Sequence changes in a minibinder against a DUF3037 domain-containing protein

The target is a DUF3037 domain-containing protein from Actinomycetota.

Target sequence: MRDVYEYAVIRVVPRVERGELINAGVVLYCQPRDYLCARVELDETRLHALDAHADVDGVRHALGAYELSCTTDAGPLGGEPLGSRFRWLTAPRSTIVQTGPVHAGLTADPGAELERLVARLVRSL

Starting binder sequence: QPELYDKISQLATQLFDERLREIENSDDGDSEEEKKEKKRKVYKLWYIFNKLNDKIFVALVEQN

This is the structural model for those sequences.
Amino acid sequence: MRDVYEYAVIRVVPRVERGELINAGVVLYCQPRDYLCARVELDETRLHALDAHADVDGVRHALGAYELSCTTDAGPLGGEPLGSRFRWLTAPRSTIVQTGPVHAGLTADPGAELERLVARLVRSL
Amino acid sequence: QPELYDKISQLATQLFDERLREIENSDDGDSEEEKKEKKRKVYKLWYIFNKLNDKIFVALVEQN
């Protein structure tokens, strides 16, 4: 049985004036399976190629917050349903770390799909 | 505070873009070099704002 899911790439935009970005993760929501999860992987070499002065620790911390937000019981998100969390995480923002647009697909296994998307979209090779 | 963060963060791109267009289209006698310097300052502020918003996002997620 395949169910509808939604995902967005988590990306890093270090210099807003240049509009360049690298992909650094995926967040995926599958409502029928009650699934919300993010996986992040930062390539520091790619980041430094875009901005030699990038705050790598700050970027890693913000990326980690995407993963934490999917599972946290604490803070403003702790009482929120997973769909509400996904909408908040994927809202357009003026930030260094942000998501791209939301896309939809079909999967029988959202965890496997998340790994497949990370391999294809974040790890390029 | 989360609602304000969302509103400000969503509108910021539009506001900074509008300010950049105002500088470019100004007829207040600025030279091209003066316009470039004004734009550079806008981009520096925008970068600072984006970094601050990353930190606020982290704080909102990590808050107990």
């Amino acid at each position: 049985m395949r169910d509808v899911y939604e995902y967005a790439v988590i990306r890093v935009v270090p210099r807003v004036e240049r509009g360049e970005l690298i992909n650094a993760g995926v967040v995926l929501y599958c409502q029928p399976r009650d699934y919300l999860c993010a996986r992040v992987e930062l390539d520091e070499t790619r980041l430094h190629a875009l901005d030699a002065h990038a705050d790598v620790d700050g970027v890693r911390h913000a990326l980690g917050a995407y993963e934490l937000s999917c599972t946290t019981d604490a803070g403003p998100l702790g009482g929120e349903p997973l769909g509400s969390r996904f909408r908040w995480l994927t809202a357009p923002r003026s930030t260094i770390v942000q998501t791209g647009p939301v896309h939809a697909g079909l999967t029988a296994d959202p965890g496997a799909e998340l790994e497949r998307l990370v391999a294809r979209l974040v790890r390029s090779l | 505070q989360p609602e304000l963060y969302d509103k400000i963060s969503q509108l910021a791109t539009q506001l900074f873009d509008e300010r950049l267009r105002e500088i470019e289209n100004s007829d207040d006698g600025d030279s091209e070099e003066e316009k470039k310097e004004k734009k550079r300052k806008v981009y520096k502020l925008w970068y600072i704002f984006n970094k601050l918003n990353d930190k606020i996002f982290v704080a909102l997620v990590e808050q107990n």

All structures and effects on binding described here come from computation, not experiment.

The first step puts threonine in place of binder Ser9 and serine in place of Phe49. Ser9 rests against target Arg93 and hydrogen-bonds to the backbone of target Ser94, which Phe49 only grazes. Predicted binding is much weaker, and the starting design remains the parent sequence. The variant cannot be placed reliably on the target. A branched side chain may crowd position 9, though either change could be responsible.

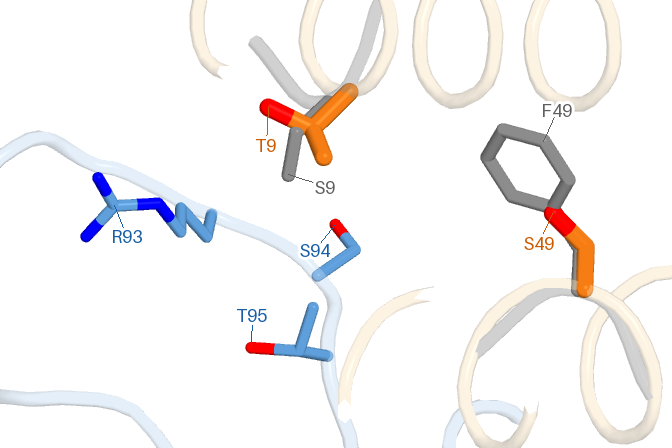
Threonine in place of Ser9 and serine in place of Phe49, with old side chains gray, new ones orange, and target Arg93, Ser94 and Thr95 blue. Only one of the repeated predictions is pictured each time, with dashes for its possible hydrogen bonds; only those that persist from model to model count as bonds in the text.

The second step places tryptophan at binder Leu60, which lies against target Trp88. The change is predicted to be very harmful. No dependable binding mode emerges, perhaps because the indole ring does not fit where leucine does.

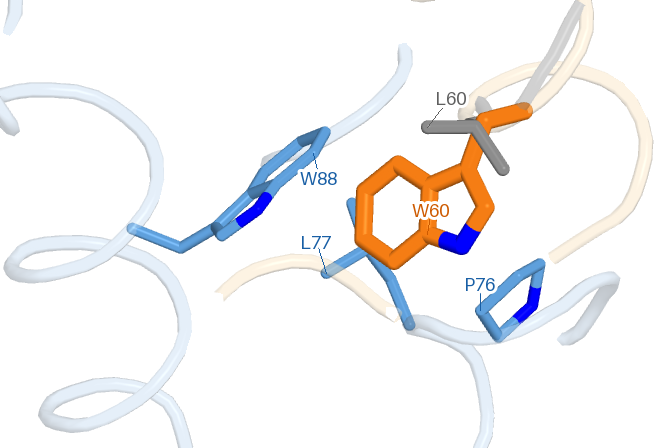
Tryptophan in place of Leu60, overlaid on the parent's pose near target Pro76, Leu77 and Trp88.

Next come tryptophan in place of binder Phe49, at the edge of target Ser94, and serine in place of Asn50, which hydrogen-bonds to that serine and also contacts target Thr95 and Ile96. The pair is expected to reduce affinity greatly. The binder's position becomes uncertain, and lost reach at position 50 cannot be separated from added bulk at 49.

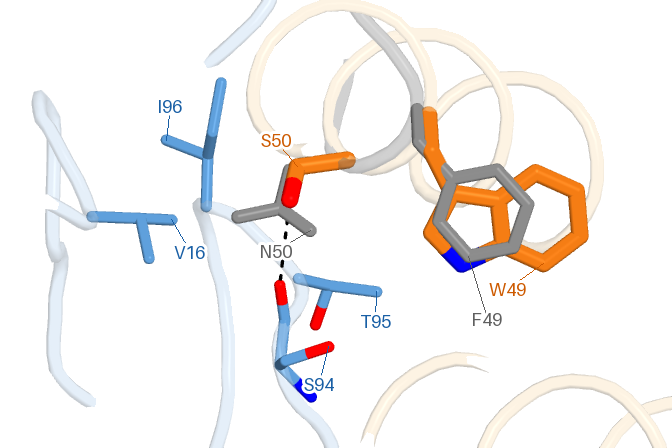
Tryptophan in place of Phe49 and serine in place of Asn50, with target Val16, Ser94, Thr95 and Ile96.

Step four tests alanine in place of binder Asp6, which forms a hydrogen bond with target Trp88 and a salt bridge with target Arg93. The modelled interaction gets weaker. Ala6 makes no lasting contact, and binder Asn50 loses touch with target Ile96. Alanine is probably too short to offer anything in return for the lost bonds.

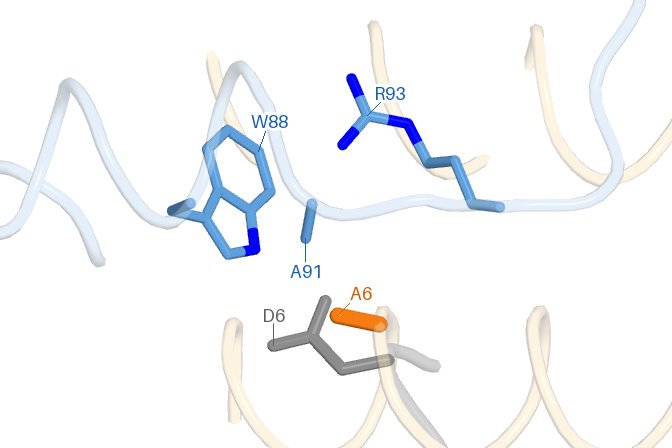
Alanine in place of Asp6, with target Trp88, Ala91 and Arg93.

Binder Val61 sits among target Ala65, Leu68, Ser69 and Trp88, and step five puts glutamine in its place. This is predicted to destabilize the complex severely, leaving no well-defined arrangement. The largely nonpolar pocket seems to suit a compact side chain, whereas glutamine is longer as well as polar.

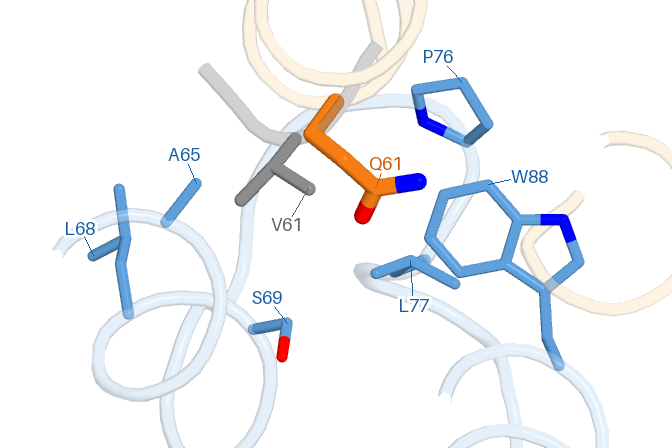
Glutamine in place of Val61, overlaid on the parent's pose among target Ala65, Leu68, Ser69 and Trp88.

Step six introduces serine in place of Gln63, a binder loop residue with no persistent target contact. The change is predicted to be harmless but brings no clear gain, so it is not kept. Ser63 forms a backbone-to-backbone hydrogen bond with target Gly75, which apparently adds little.

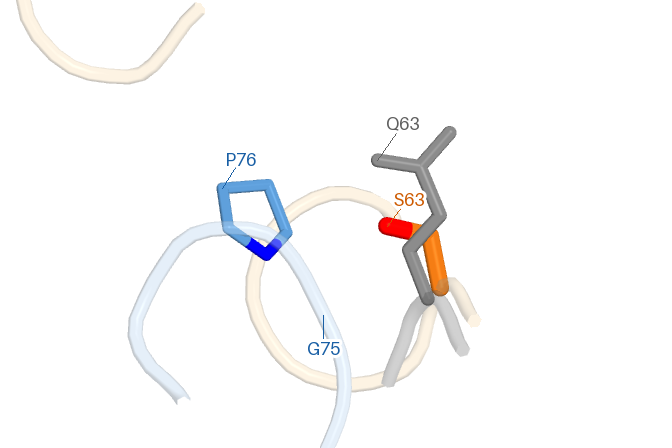
Serine in place of Gln63, with target Gly75 and Pro76.

Step seven combines tryptophan in place of binder Tyr5 with leucine in place of Asp6. Both original residues engage target Trp88 and Arg93, the tyrosine through packing and the aspartate through polar bonds. Predicted binding is stronger, and this variant becomes the parent sequence. Both new residues lie against Trp88 and Arg93, while Trp5 also reaches target Thr95 and Leu6 reaches target Ala91. Hydrogen bonds appear from binder Gln10 to the target Pro92 backbone and from binder Tyr47 to target Asp51, although binder Ser9 no longer leans on Arg93. Broader nonpolar coverage plausibly outweighs the lost salt bridge, but neither change can be credited alone.

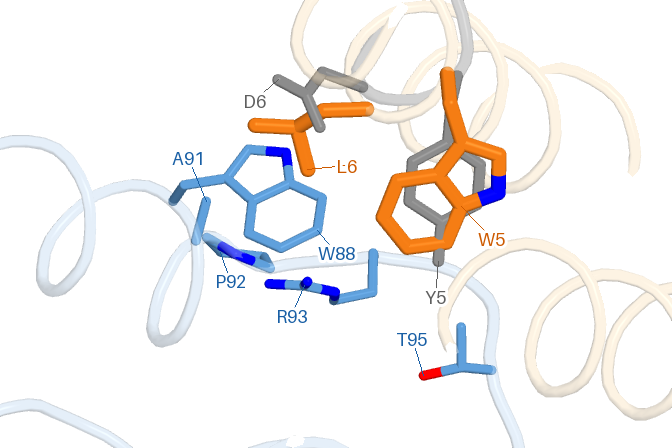
Tryptophan in place of Tyr5 and leucine in place of Asp6, with target Trp88, Ala91, Pro92, Arg93 and Thr95.

In step eight, the binder carries asparagine in place of Asp54 and serine in place of Gln63. Asp54 contacts target Ala62, Ile96 and Val97 and hydrogen-bonds to the Ile96 and Val97 backbone; in this parent, the Gln63 backbone bonds to target Gly75. The modelled interaction gets much weaker. Asn54 retains the backbone bonds but packs only against Ile96, Ser63 merely brushes the target, and binder Tyr47 loses its bond to target Asp51. Since Ser63 was neutral earlier, Asn54 is the likelier cause, possibly because an amide accepts backbone hydrogen bonds less strongly than a carboxylate.

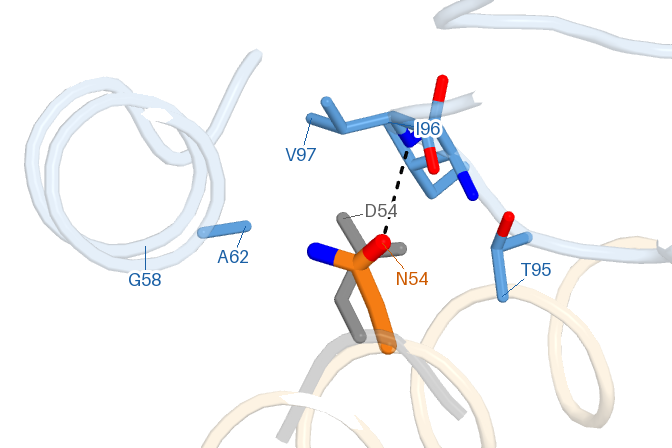
Asparagine in place of Asp54, with target Ala62, Ile96 and Val97.

Step nine puts glutamine in place of binder Asn50, which lies along target Ser94 to Ile96, and leucine in place of Val61, in the pocket beside target Leu68. Together they are predicted to be very harmful. Gln50 reaches target Val16 but gives up Ile96 and the Ser94 hydrogen bond, while Leu61 trades Leu68 for target Leu77. Binder Tyr47 and Asp54 also lose contacts, suggesting that extra length at either site shifts the helix.

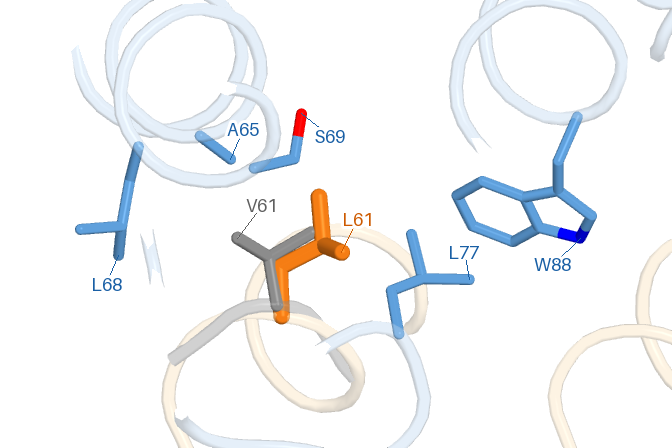
Leucine in place of Val61, with target Ala65, Leu68, Ser69, Leu77 and Trp88.

The tenth step tries tyrosine in place of binder Trp46, which touches target Val16 and hydrogen-bonds to target Ser94. This is expected to reduce affinity sharply. Tyr46 keeps the Val16 contact without the hydrogen bond. Binder Tyr47 also parts from target Pro14 and Asp51, and binder Asp54 stops packing against target Val97, so the larger indole may help seat this helix.

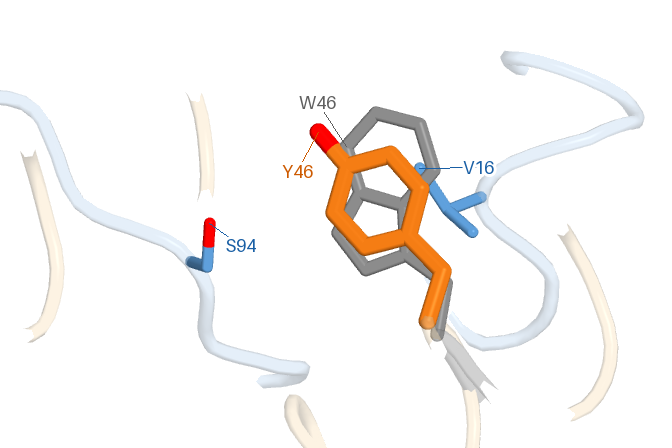
Tyrosine in place of Trp46, with target Val16 and Ser94.

Step eleven introduces glutamate in place of binder Leu45, which has no regular contact with the target. The change is predicted to be helpful and is carried forward. Glu45 does not engage the target either; binder Asn53 gains contact with target Thr95, and binder Asp54 loses its packing against target Val97. These contacts do not explain the gain, although glutamate may suit a solvent-facing site better than leucine.

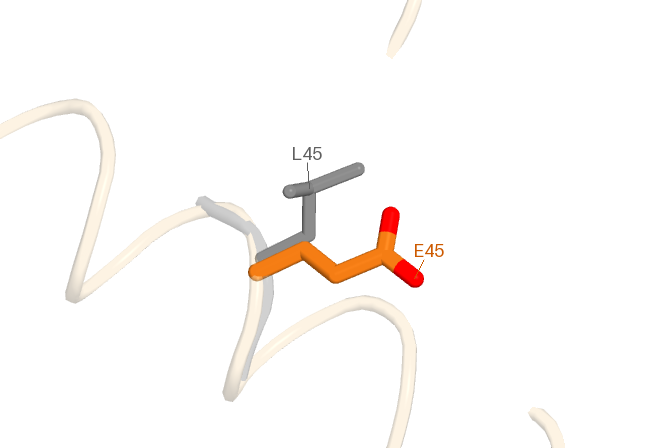
Glutamate in place of Leu45, with no target residue near enough to show.

Step twelve gives the binder threonine in place of Pro2, methionine in place of Trp5, leucine in place of Tyr47 and leucine in place of Glu62. On the target, Pro2 touches Pro76 and Trp88; Trp5 covers Trp88, Arg93 and Thr95; Tyr47 meets Pro14, Arg15 and Asp51; and Glu62 bonds to His61. Predicted binding is far weaker. No reliable complex results, plausibly because several separate anchors are altered at once.

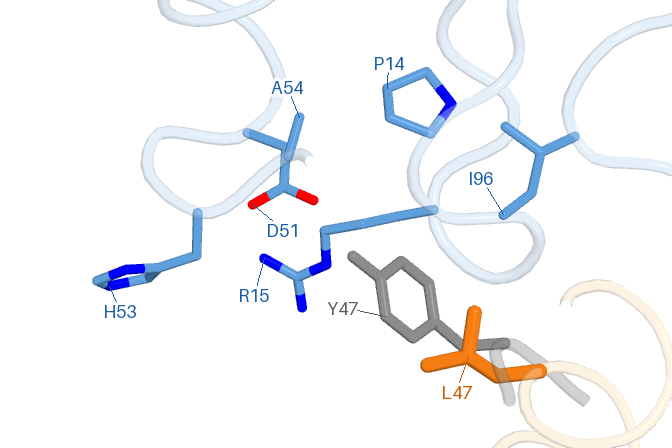
Leucine in place of Tyr47, with target Pro14, Arg15 and Asp51.

Step thirteen uses tyrosine in place of binder Trp5, glutamate in place of Tyr47, methionine in place of Asp54 and asparagine in place of Glu62. Asp54 holds the target backbone at Ile96 and Val97, and the others make the contacts just described. The set is predicted to destabilize the complex greatly, and the binding geometry is unresolved. Methionine cannot reproduce aspartate's hydrogen bonds, and Glu47 might repel target Asp51, but neither effect is isolated.

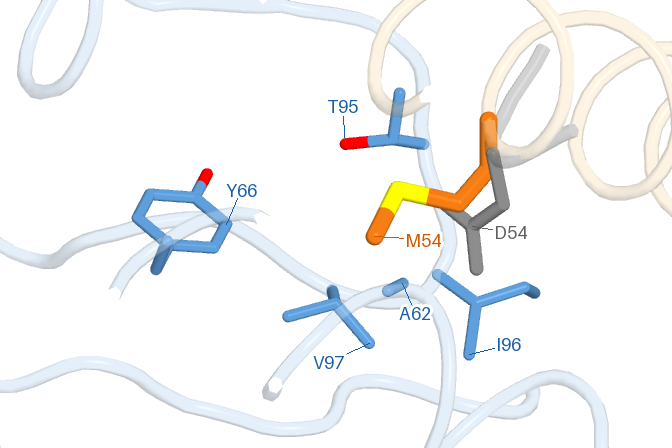
Methionine in place of Asp54, overlaid on the parent's pose near target Ala62, Ile96 and Val97.

Step fourteen brings glycine in place of binder Thr13, glutamate in place of Asp17, glutamine in place of Asn53 and serine in place of Gln63. Thr13 grazes target Ser94, and Asp17 has no consistent target partner. Asn53 bonds to the Ser94 backbone and touches target Thr95, while Gln63 now rests on target Pro76. The combination is expected to enhance affinity and becomes the parent sequence. The Gly13 backbone hydrogen-bonds to Ser94, Gln53 keeps only the Thr95 contact, Glu17 stays unengaged, and Ser63 skims the target. Binder Asp54 again packs against target Val97. Removing the side chain at position 13 may let Ser94 approach the helix, though the individual contributions are unknown.

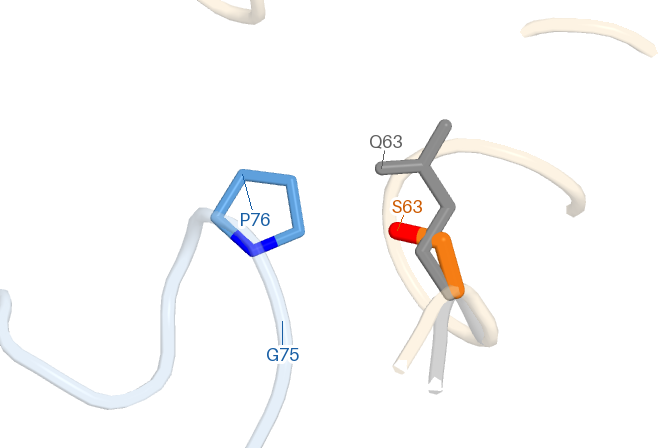
Serine in place of Gln63, beside target Gly75 and Pro76.

Step fifteen pairs arginine in place of binder Ser9, which hydrogen-bonds with target Ser94, and phenylalanine in place of Trp46, which lies on target Val16. The modelled interaction gets far weaker, with no trustworthy placement of the binder. Crowding at position 9 would agree with the first step, and a smaller ring at 46 with the tenth, so both may contribute.

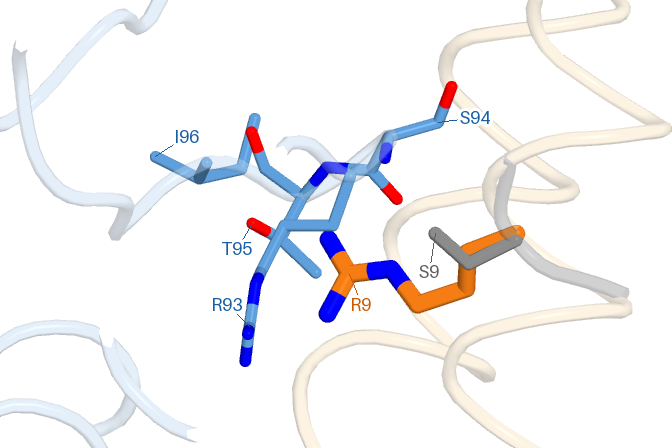
Arginine in place of Ser9, overlaid on the parent's pose near target Arg93, Ser94, Thr95 and Ile96.

In step sixteen, glutamine in place of binder Asn50 accompanies histidine in place of Val58. Asn50 lines target Ser94 to Ile96, and Val58 contacts target His61 and Ala62. The pair is predicted to be strongly harmful. Gln50 keeps the same neighbours, but His58 loses Ala62. The salt bridge from binder Lys55 to target Asp55 disappears, as do the hydrogen bond from binder Glu62 to His61 and the packing of binder Asp54 against target Val97. Histidine may be too bulky here, though Gln50 also featured in the loss at step nine.

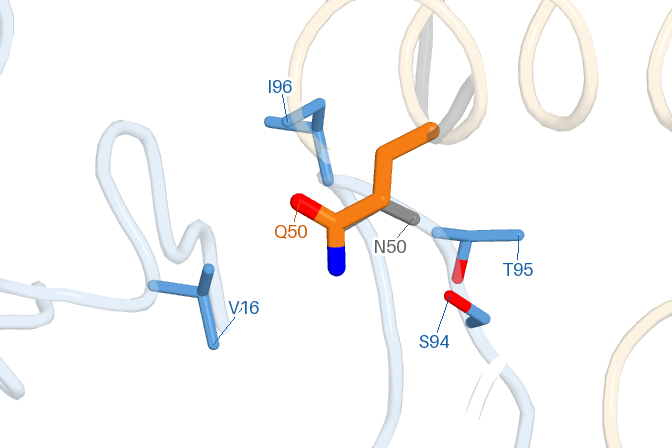
Glutamine in place of Asn50, with target Val16, Ser94, Thr95 and Ile96.

Step seventeen tests histidine in place of binder Val61, still enclosed by target Ala65, Leu68, Ser69 and Trp88. Predicted binding is much weaker. His61 hydrogen-bonds to Ser69 and reaches target Pro76, but binder Asp54 loses its packing against target Ala62 and Val97, and binder Phe57 loses target Leu89. As with glutamine and leucine, a larger side chain probably displaces the helix, at a cost the new bond does not repay.

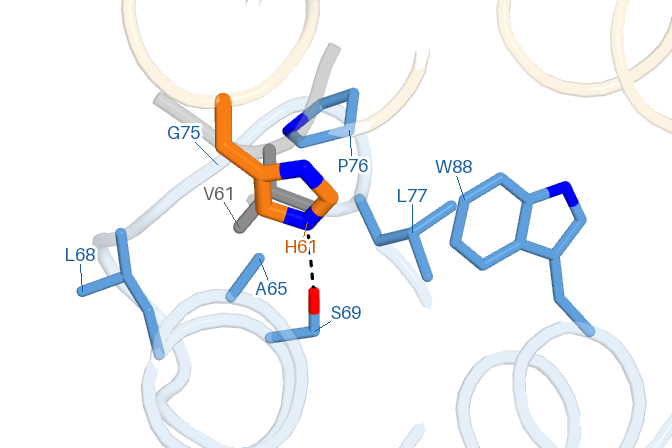
Histidine in place of Val61, with target Ala65, Leu68, Ser69, Pro76 and Trp88.

Step eighteen puts glutamine in place of binder Trp5, which spans target Trp88, Arg93 and Thr95, and isoleucine in place of Asn64, which lightly touches target Gly75. These changes are expected to reduce affinity greatly. Gln5 hardly reaches Trp88 and Arg93, and Ile64 finds no stable partner. Binder Ser9 regains contact with Arg93, but binder Lys55 loses its salt bridge. Loss of the broad aromatic surface at position 5 is the more likely cause.

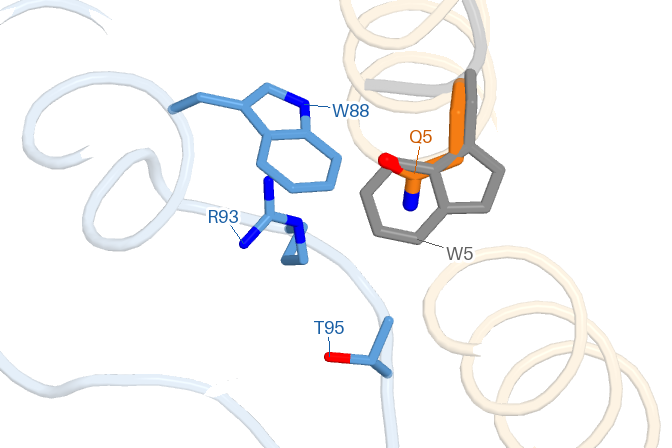
Glutamine in place of Trp5, with target Trp88, Arg93 and Thr95.

The best design overall is that of step fourteen, which carries Trp5, Leu6, Gly13, Glu17, Glu45, Gln53 and Ser63. Its predicted binding is far stronger than that of the starting design, and its interface is modelled with confidence.

Final binder sequence: QPELWLKISQLAGQLFEERLREIENSDDGDSEEEKKEKKRKVYKEWYIFNKLQDKIFVALVESN

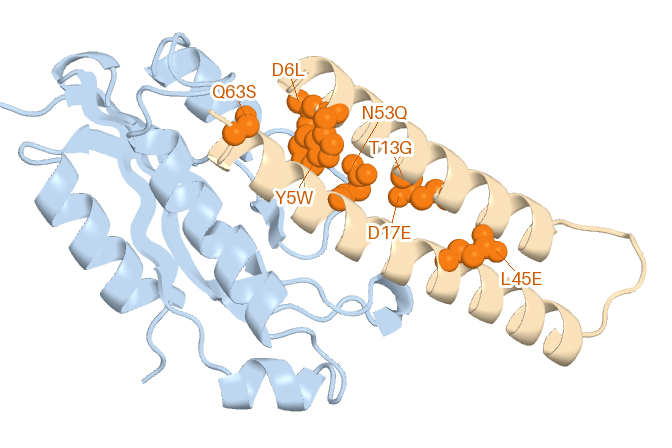
The whole final complex, with the target pale blue, the binder pale orange and side chains that differ from the start as orange spheres.

The predictions favor a binder whose first helix covers target Trp88 and Arg93 with a large aromatic residue at position 5 and a nonpolar one such as leucine at 6, and keeps small residues at 9 and 13 beside target Ser94. On the second helix, they favor tryptophan at 46 against target Val16, tyrosine at 47 toward target Asp51, asparagine at 50 along target Ser94 to Ile96, and aspartate at 54 facing the backbone of target Ile96 and Val97. Binder Phe57, never varied, and compact valines at 58 and 61 supply nonpolar packing against the target's helices. Several of these preferences rest on combined changes; those at 46 and 61 are supported by single ones.

The predictions disfavor larger side chains at binder positions 60 and 61, even one that adds a hydrogen bond, and replacements at 5 or 6 that give up contact with the target. They also argue against assuming that a similar residue is safe at the interface, as tyrosine in place of Trp46 illustrates.